# Side-chain changes at an antibody interface with a bacterial nuclease

A surface that mixes charged and nonpolar groups poses a chemical problem: a binder gains by shielding hydrocarbon from water, but pays for any charge it buries without a partner. The site considered here, on a putative bacterial pre-16S rRNA nuclease, is such a surface, and the binder is an antibody Fv. Every structure, and every gain, loss or lack of effect described, is estimated by computation rather than measured.

Target sequence: MRWLSIDHGTKKIGLAFSDELEILASPFEVWPQEEERTLDRLARLCREEGVQALCVGLPRHKDGAESATAPAARAFGESLAARTGLPLRFVNEHLSSAEAERLLRERGVKPEKRKLLLDAAAAAVILSELLEDRRAKGIAPAELD

Starting design: VH: EVQLVQSGAEVKKPGASVKVSCKASGYEHFILFIYWVRQAPGQGLEWIGEIAMMLYKSNFNEKFKSRATLTVDTSTSTAYLELSSLRSEDTAVYYCARNSMRGYWGQGTLVTVSS VL: DIQMTQSPSSLSASVGDRVTITCKASQNIRKNLAWFQQKPGKAPKGLIRSGSTLLSGVPSRFSGSGSGTDFTLTISSLQPEDFATYYCQQGQRGTLTFGQGTKVEIK

Backbone model:
Amino acid sequence: MRWLSIDHGTKKIGLAFSDELEILASPFEVWPQEEERTLDRLARLCREEGVQALCVGLPRHKDGAESATAPAARAFGESLAARTGLPLRFVNEHLSSAEAERLLRERGVKPEKRKLLLDAAAAAVILSELLEDRRAKGIAPAELD
Amino acid sequence: EVQLVQSGAEVKKPGASVKVSCKASGYEHFILFIYWVRQAPGQGLEWIGEIAMMLYKSNFNEKFKSRATLTVDTSTSTAYLELSSLRSEDTAVYYCARNSMRGYWGQGTLVTVSS
Amino acid sequence: DIQMTQSPSSLSASVGDRVTITCKASQNIRKNLAWFQQKPGKAPKGLIRSGSTLLSGVPSRFSGSGSGTDFTLTISSLQPEDFATYYCQQGQRGTLTFGQGTKVEIK
């Protein structure tokens, strides 16, 4: 399946896509978080790009407890799923910012641009973890778990 | 309007290498993945591999993995397929496609391998 | 490797005919099957994803069905522009595999 992954924030959202084979994940963009307008824009993007499934990161504290911002991420994901009719999965996120920074450095992204793309790279890290877990469990790209 | 423009036809001898280009124009920031497919004359479609343009990560059909290289030049929004150790069986039209094979395809590049 | 076998390899039909093309996978691929149309000298064009989902801009006379190993593409009323070669494609397990194609010719 072609996934859209979202790193939800109060001011910005980071976006990433999978390939159709669920092998590769790529950062896409960082958008302003404008509630209904952002949801409408994402629904249009999903149609235009043939997105088949949604992934939303759930923030966690270092001790593994859900962050106070996790309910907002769930609500956003559920609203988008309702608008698109697409299946939705949540992924617990830990240390995704450090991995996102590493991915951007490896590509040679300049430090100032890395700051602008960090949330999109975090969405790609979240998505890569989901895809790897699905492969490890033997879940086929056309299946839901 | 997004277009994928591929390099022109090539004629090669057995044992040589070929490098086919695929340039995105019009909507370059939407190019995340490039898929490569070939079609020998009178034959069906064969997937070669794919590349994530922002991360330089590739996934290959095992048949081509030892001879194929996928690269990108993000400054020109151009992806490249290089195929080495060419044989007559590599004579085909080579296609690129963006983000999904259900979407936009390049016009194709004929590569002819003959002595 | 998952092999994809199409039937028939070619067929002749008249405008207005109902045409069916089958695709069989060597392993269970669930609904991970797409259909493509290719006209001579042109790049392939997507018709159907996920076994039965019609892509945007594709005429409603095209439909797909099946799951598991057996899939069917149906053209309910063949039109002059439908003369082409049709390919099924699977993407399970990190590789893409096409069927050998079915050529649809006018009778």

Numbering runs sequentially along each chain. Binder residues are labelled heavy-chain or light-chain, and unlabelled residues belong to the target. Each round is compared with the baseline, the best design so far.

## Round 1: heavy-chain Y56W

Y56W leaves predicted affinity about level and is not kept. In CDR-H2, heavy-chain Tyr56 rests against Arg107, whereas the larger tryptophan finds no lasting partner. The backbone hydrogen bond to Arg107 passes from heavy-chain Met54 to heavy-chain Leu55, and the methionine reaches Leu117, which may compensate.

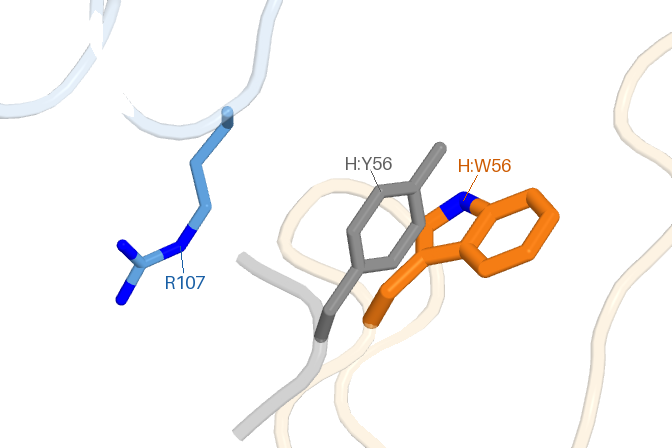
Heavy-chain Y56W with Arg107, showing the old side chain in gray, the new in orange and the target in blue. Here and below, any dashes link polar atoms that lie close in one sampled model; some don't hold up in repeat predictions, and the text doesn't count them.

## Round 2: heavy-chain M53V + light-chain N32H

Computed binding holds steady with M53V + N32H, so the baseline stands. Heavy-chain Met53 only grazes Arg107, and valine makes no stable contact. Light-chain His32 lies against Ala142, as the asparagine does. The salt bridge from heavy-chain Arg98 to Glu49 disappears without evident cost.

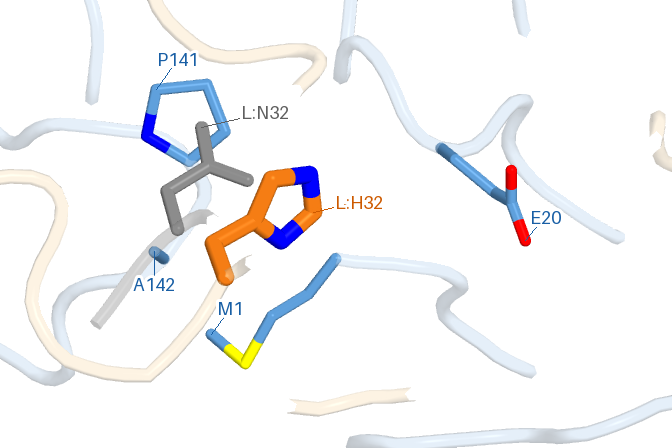
Light-chain N32H with Met1, Glu20, Pro141 and Ala142.

## Round 3: heavy-chain I31F + light-chain L96Y

I31F + L96Y makes little difference to predicted affinity and is set aside. Neither isoleucine nor phenylalanine at heavy-chain 31, in CDR-H1, engages the target consistently. Tyrosine at light-chain 96, in CDR-L3, simply inherits leucine's contact with Leu21. Neither ring finds a new partner in this pose.

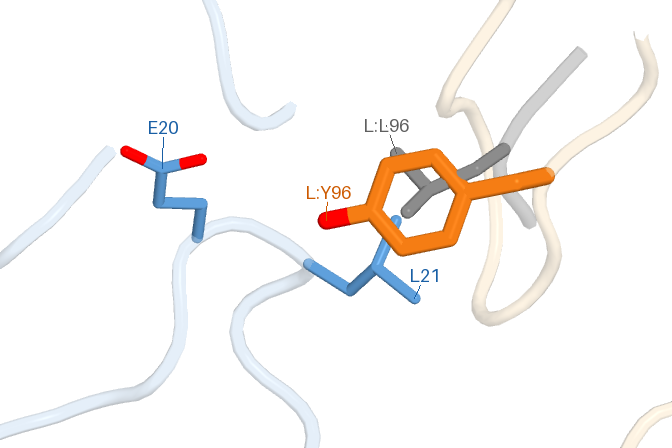
Light-chain L96Y with Glu20 and Leu21.

## Round 4: heavy-chain L55R + N99F + light-chain I29V + G94I

Predicted affinity falls sharply with L55R + N99F + I29V + G94I, and the set is discarded. In the baseline, heavy-chain Leu55 covers Pro27, and heavy-chain Asn99 hydrogen-bonds to Arg2 and Glu49. Light-chain Gly94 skims Leu21 and Ile23, while light-chain Ile29 has no regular partner. The variant cannot be placed reliably, so charge, crowding and lost hydrogen bonds are all possible causes.

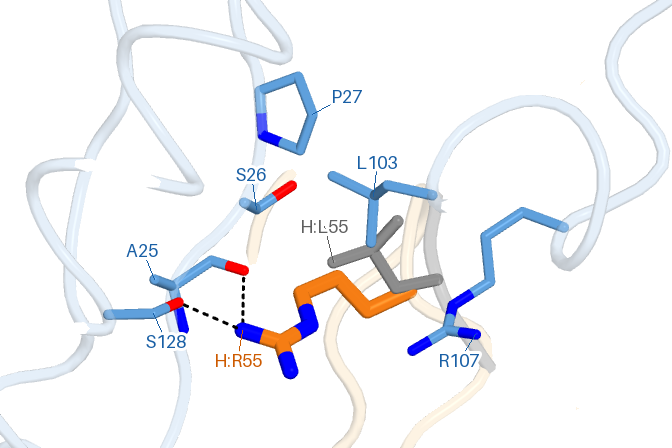
Heavy-chain L55R with Ala25, Ser26, Pro27, Leu103, Arg107 and Ser128.

## Round 5: heavy-chain M54L + L55F

The M54L + L55F variant is predicted to bind about as tightly as the baseline, which is retained. Heavy-chain Phe55 extends beyond Pro27 to Leu103, Ala121 and Ala124, and takes over the backbone hydrogen bond to Arg107. Heavy-chain position 54 exchanges Arg107 for Pro27. The loss of heavy-chain Asn99's hydrogen bond to Glu49 may help offset the broader nonpolar contact.

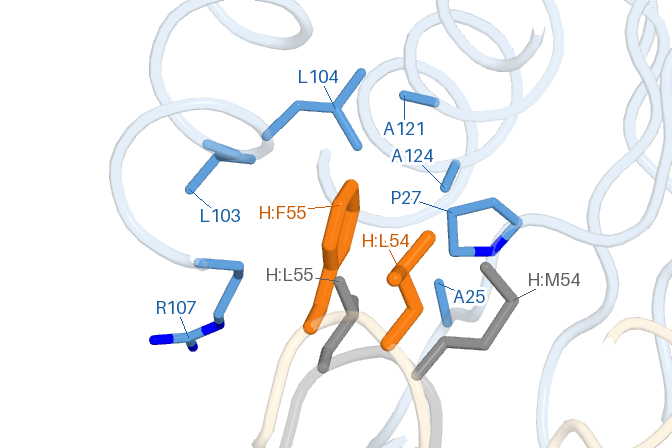
Heavy-chain M54L + L55F with Ala25, Pro27, Leu103, Leu104, Arg107, Ala121 and Ala124.

## Round 6: heavy-chain F33I + M54L + Y56L + light-chain L96Y

F33I + M54L + Y56L + L96Y is predicted to boost binding and becomes the baseline. The pose shifts. Heavy-chain Leu54 keeps the backbone hydrogen bond to Arg107 and settles against Pro27, Leu103, Leu104 and Ala121, nonpolar company well suited to leucine. Heavy-chain Ile33 retains Asp19, Leu24 and Ser26 from phenylalanine's wider footprint, and heavy-chain Leu56 stays on Arg107.

Light-chain Tyr96 still touches Leu21 but adds hydrogen bonds to Glu20, which leucine's side chain cannot make. Heavy-chain Lys57 also gains a salt bridge with Glu132. No single change can be credited, since they arrive together.

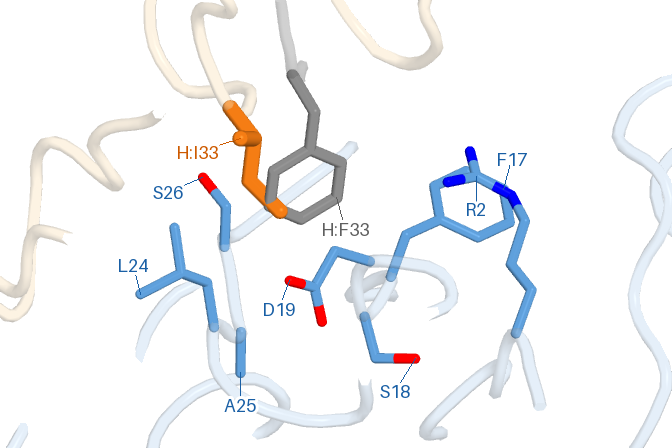
Heavy-chain F33I with Arg2, Phe17, Ser18, Asp19, Leu24, Ala25 and Ser26.

## Round 7: heavy-chain L54E

With L54E alone, computed binding goes down steeply, and leucine stays. Glutamate keeps the Pro27 and Arg107 contacts and forms a salt bridge with Lys113, but abandons Leu103, Leu104 and Ala121. Heavy-chain Lys57 loses Glu132 as well. The new ion pair apparently cannot replace the nonpolar packing.

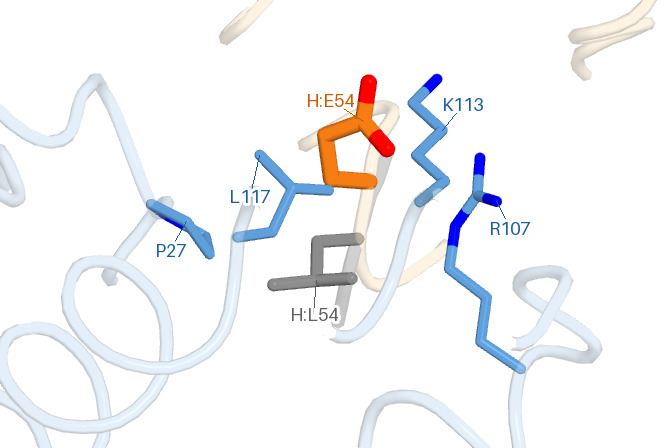
Heavy-chain L54E with Pro27, Arg107, Lys113 and Leu117, the old binder laid onto the new pose.

## Round 8: heavy-chain L54P + S58L

The L54P + S58L variant is predicted to bind much more weakly and is dropped. The pose moves, and heavy-chain Pro54 retains only Pro27, losing the helical contacts and the Arg107 hydrogen bond. Heavy-chain position 58 merely brushes Leu24 as either serine or leucine. The short, rigid proline is the likelier cause, though it is not tested alone.

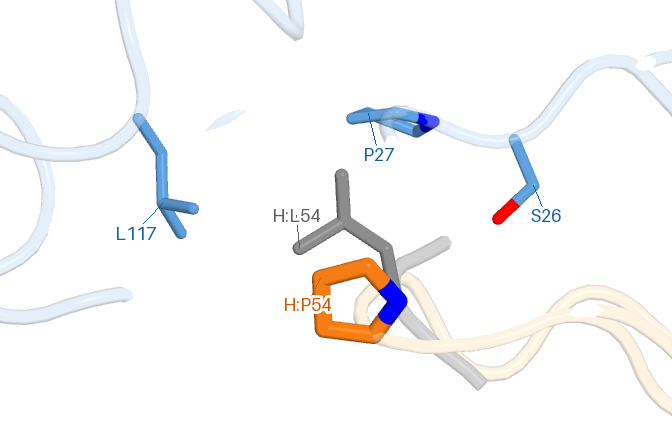
Heavy-chain L54P with Ser26, Pro27 and Leu117, the old binder laid onto the new pose.

## Round 9: heavy-chain A52L + light-chain G91N

A52L + G91N is predicted to diminish binding greatly, leaving the baseline in place. Heavy-chain Ala52 sits against Leu24, and light-chain Gly91 lies at the edge of Glu20 and Leu21. Both changes add bulk near this target loop and might crowd it, but no dependable pose emerges to show whether either does.

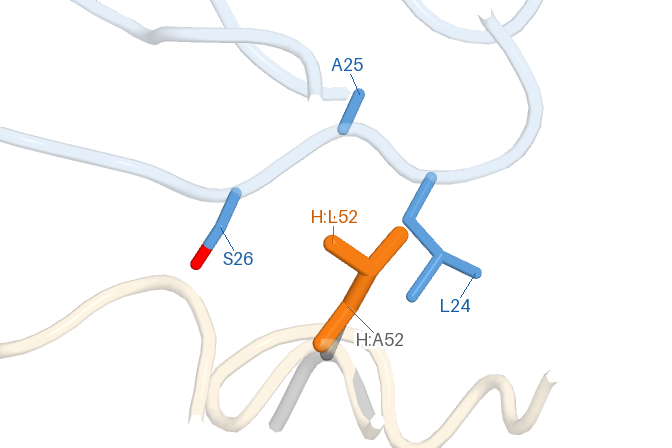
Heavy-chain A52L with Leu24, Ala25 and Ser26, the variant laid onto the earlier design's pose.

## Round 10: heavy-chain I31F

Predicted affinity rises with I31F, which is carried forward. Heavy-chain Ile31 offers only a backbone hydrogen bond to Ser26. Phenylalanine preserves it and spreads over Pro27, Phe28, Leu117 and Ala120, spanning nonpolar parts of a strand and a helix. The same change finds no partner in round 3, so the pose reached in round 6 probably brings this surface within reach.

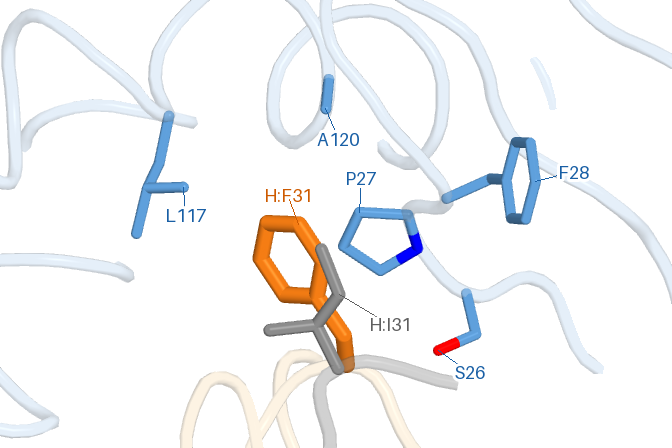
Heavy-chain I31F with Ser26, Pro27, Phe28, Leu117 and Ala120.

## Round 11: heavy-chain K57F + light-chain R30F

K57F + R30F sends computed binding far down and is not adopted. Heavy-chain Lys57 hydrogen-bonds to Ser128 and pairs with Glu132, whereas phenylalanine only skirts Leu24 and Ser128. In CDR-L1, light-chain Arg30 trades a hydrogen bond to the Ala142 backbone for simple packing. Both rings remove polar interactions, and either could account for the loss.

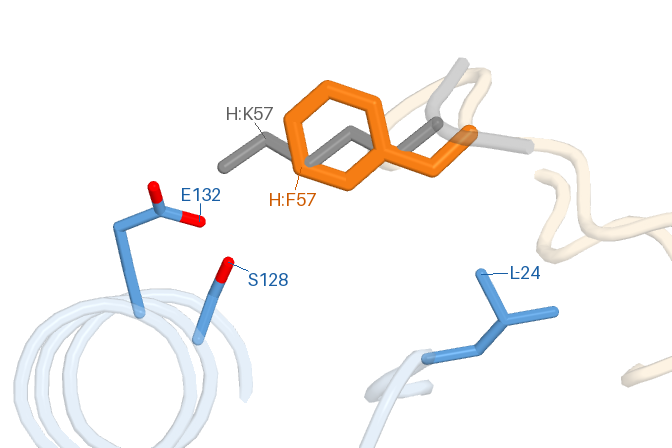
Heavy-chain K57F with Leu24, Ser128 and Glu132.

## Round 12: heavy-chain F30L + S100G

The F30L + S100G variant is predicted to bind more tightly and replaces the baseline. Heavy-chain Phe30 touches Val109, while leucine lies against Arg107 instead, perhaps along its hydrocarbon stem. Heavy-chain position 100, in CDR-H3, has no persistent contact as serine or glycine. The contacts do not clearly explain the gain or assign it to either change.

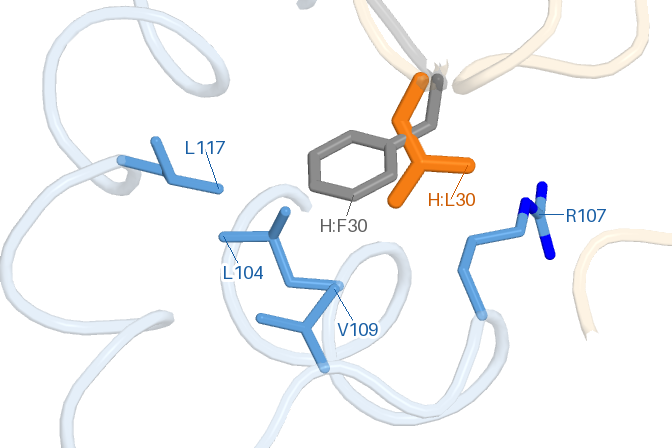
Heavy-chain F30L with Leu104, Arg107, Val109 and Leu117.

## Round 13: light-chain Q92Y

Q92Y has little effect on computed binding and is not retained. Tyrosine rests on Ala142, which glutamine scarcely reaches, and light-chain Arg93 gains contacts with Pro141 and Glu143. Heavy-chain Trp47, however, loses Leu21. Extra contact with the target's C-terminal tail seems to bring no net benefit.

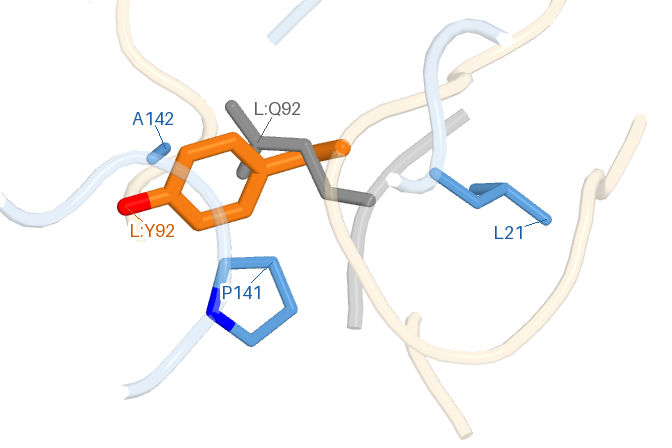
Light-chain Q92Y with Leu21, Pro141 and Ala142.

## Round 14: heavy-chain L32T + light-chain G91S

Predicted affinity is essentially unchanged by L32T + G91S, and the baseline remains. Heavy-chain Thr32 makes a backbone hydrogen bond to Ser26, which leucine only grazes, but heavy-chain Phe31 loses its own, suggesting an even exchange. Light-chain Ser91 contacts Glu20 more fully than glycine does, while heavy-chain Trp47 leaves Leu21.

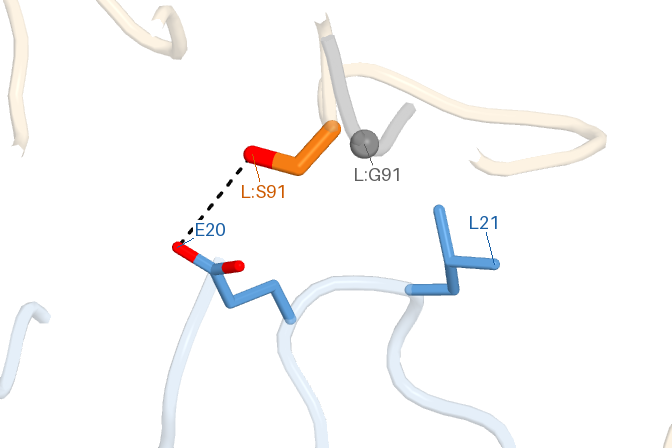
Light-chain G91S with Glu20 and Leu21.

## Round 15: heavy-chain L54R

L54R makes predicted affinity fall markedly, so leucine is kept. In a shifted pose, arginine hydrogen-bonds to the Phe28 backbone but gives up Pro27, Leu103, Leu104, Ala121 and Arg107. Heavy-chain Leu30 and Phe31 lose contacts too. Taken with glutamate in round 7, this suggests that the pocket disfavors charge of either sign.

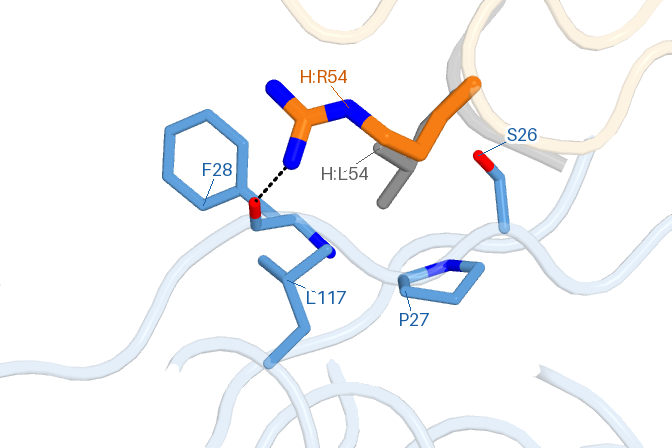
Heavy-chain L54R with Ser26, Pro27, Phe28 and Leu117, the old binder laid onto the new pose.

## Round 16: light-chain G91S

On its own, G91S leaves computed binding much the same and is not carried forward. Serine again gains contact with Glu20 as heavy-chain Trp47 loses Leu21. A small side chain appears tolerated here, and the match with round 14 implies that heavy-chain L32T is also close to neutral.

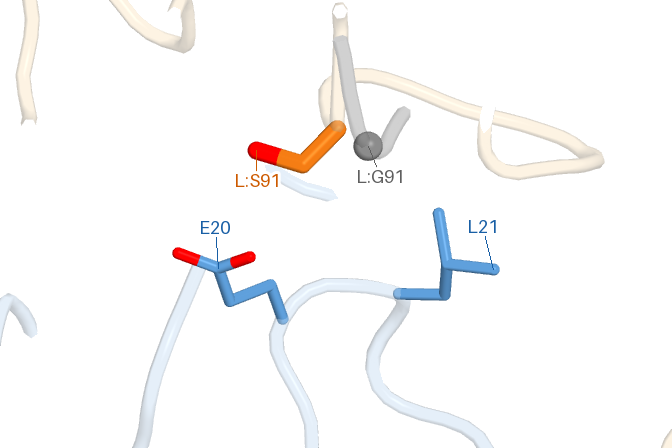
Light-chain G91S with Glu20 and Leu21.

## The accumulated changes and what the target favors

The best design is that of round 12, combining heavy-chain F30L + I31F + F33I + M54L + Y56L + S100G with light-chain L96Y. It is predicted to bind far more tightly than the starting design, and its interface is modelled with confidence.

Final design: VH: EVQLVQSGAEVKKPGASVKVSCKASGYEHLFLIIYWVRQAPGQGLEWIGEIAMLLLKSNFNEKFKSRATLTVDTSTSTAYLELSSLRSEDTAVYYCARNGMRGYWGQGTLVTVSS VL: DIQMTQSPSSLSASVGDRVTITCKASQNIRKNLAWFQQKPGKAPKGLIRSGSTLLSGVPSRFSGSGSGTDFTLTISSLQPEDFATYYCQQGQRGTYTFGQGTKVEIK

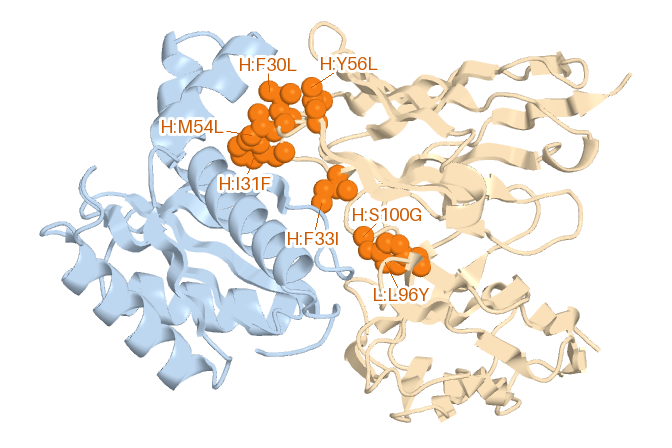
The whole final complex, with the target in pale blue, the binder in pale orange and side chains that differ from the start as orange spheres.

The predictions favor nonpolar side chains between the target's Pro27 strand and the nearby helices. The clearest cases are leucine at heavy-chain 54, against Leu103, Leu104 and Ala121, and phenylalanine at heavy-chain 31, against Phe28, Leu117 and Ala120, provided the pose lets it reach them. With less direct evidence, they favor leucines at heavy-chain 30 and 56 along Arg107, and isoleucine at heavy-chain 33 beside Leu24.

Around this core, the favored design meets polar groups with polar partners: heavy-chain Lys57 with Ser128 and Glu132, heavy-chain Glu28 with Lys113, and heavy-chain Arg102 and light-chain Tyr96 with Glu20. Above all, the predictions argue against charge at heavy-chain 54. From combined changes, they also caution against proline there, against enlarging heavy-chain Ala52 and light-chain Gly91 together, and against replacing both heavy-chain Lys57 and light-chain Arg30 with aromatic rings.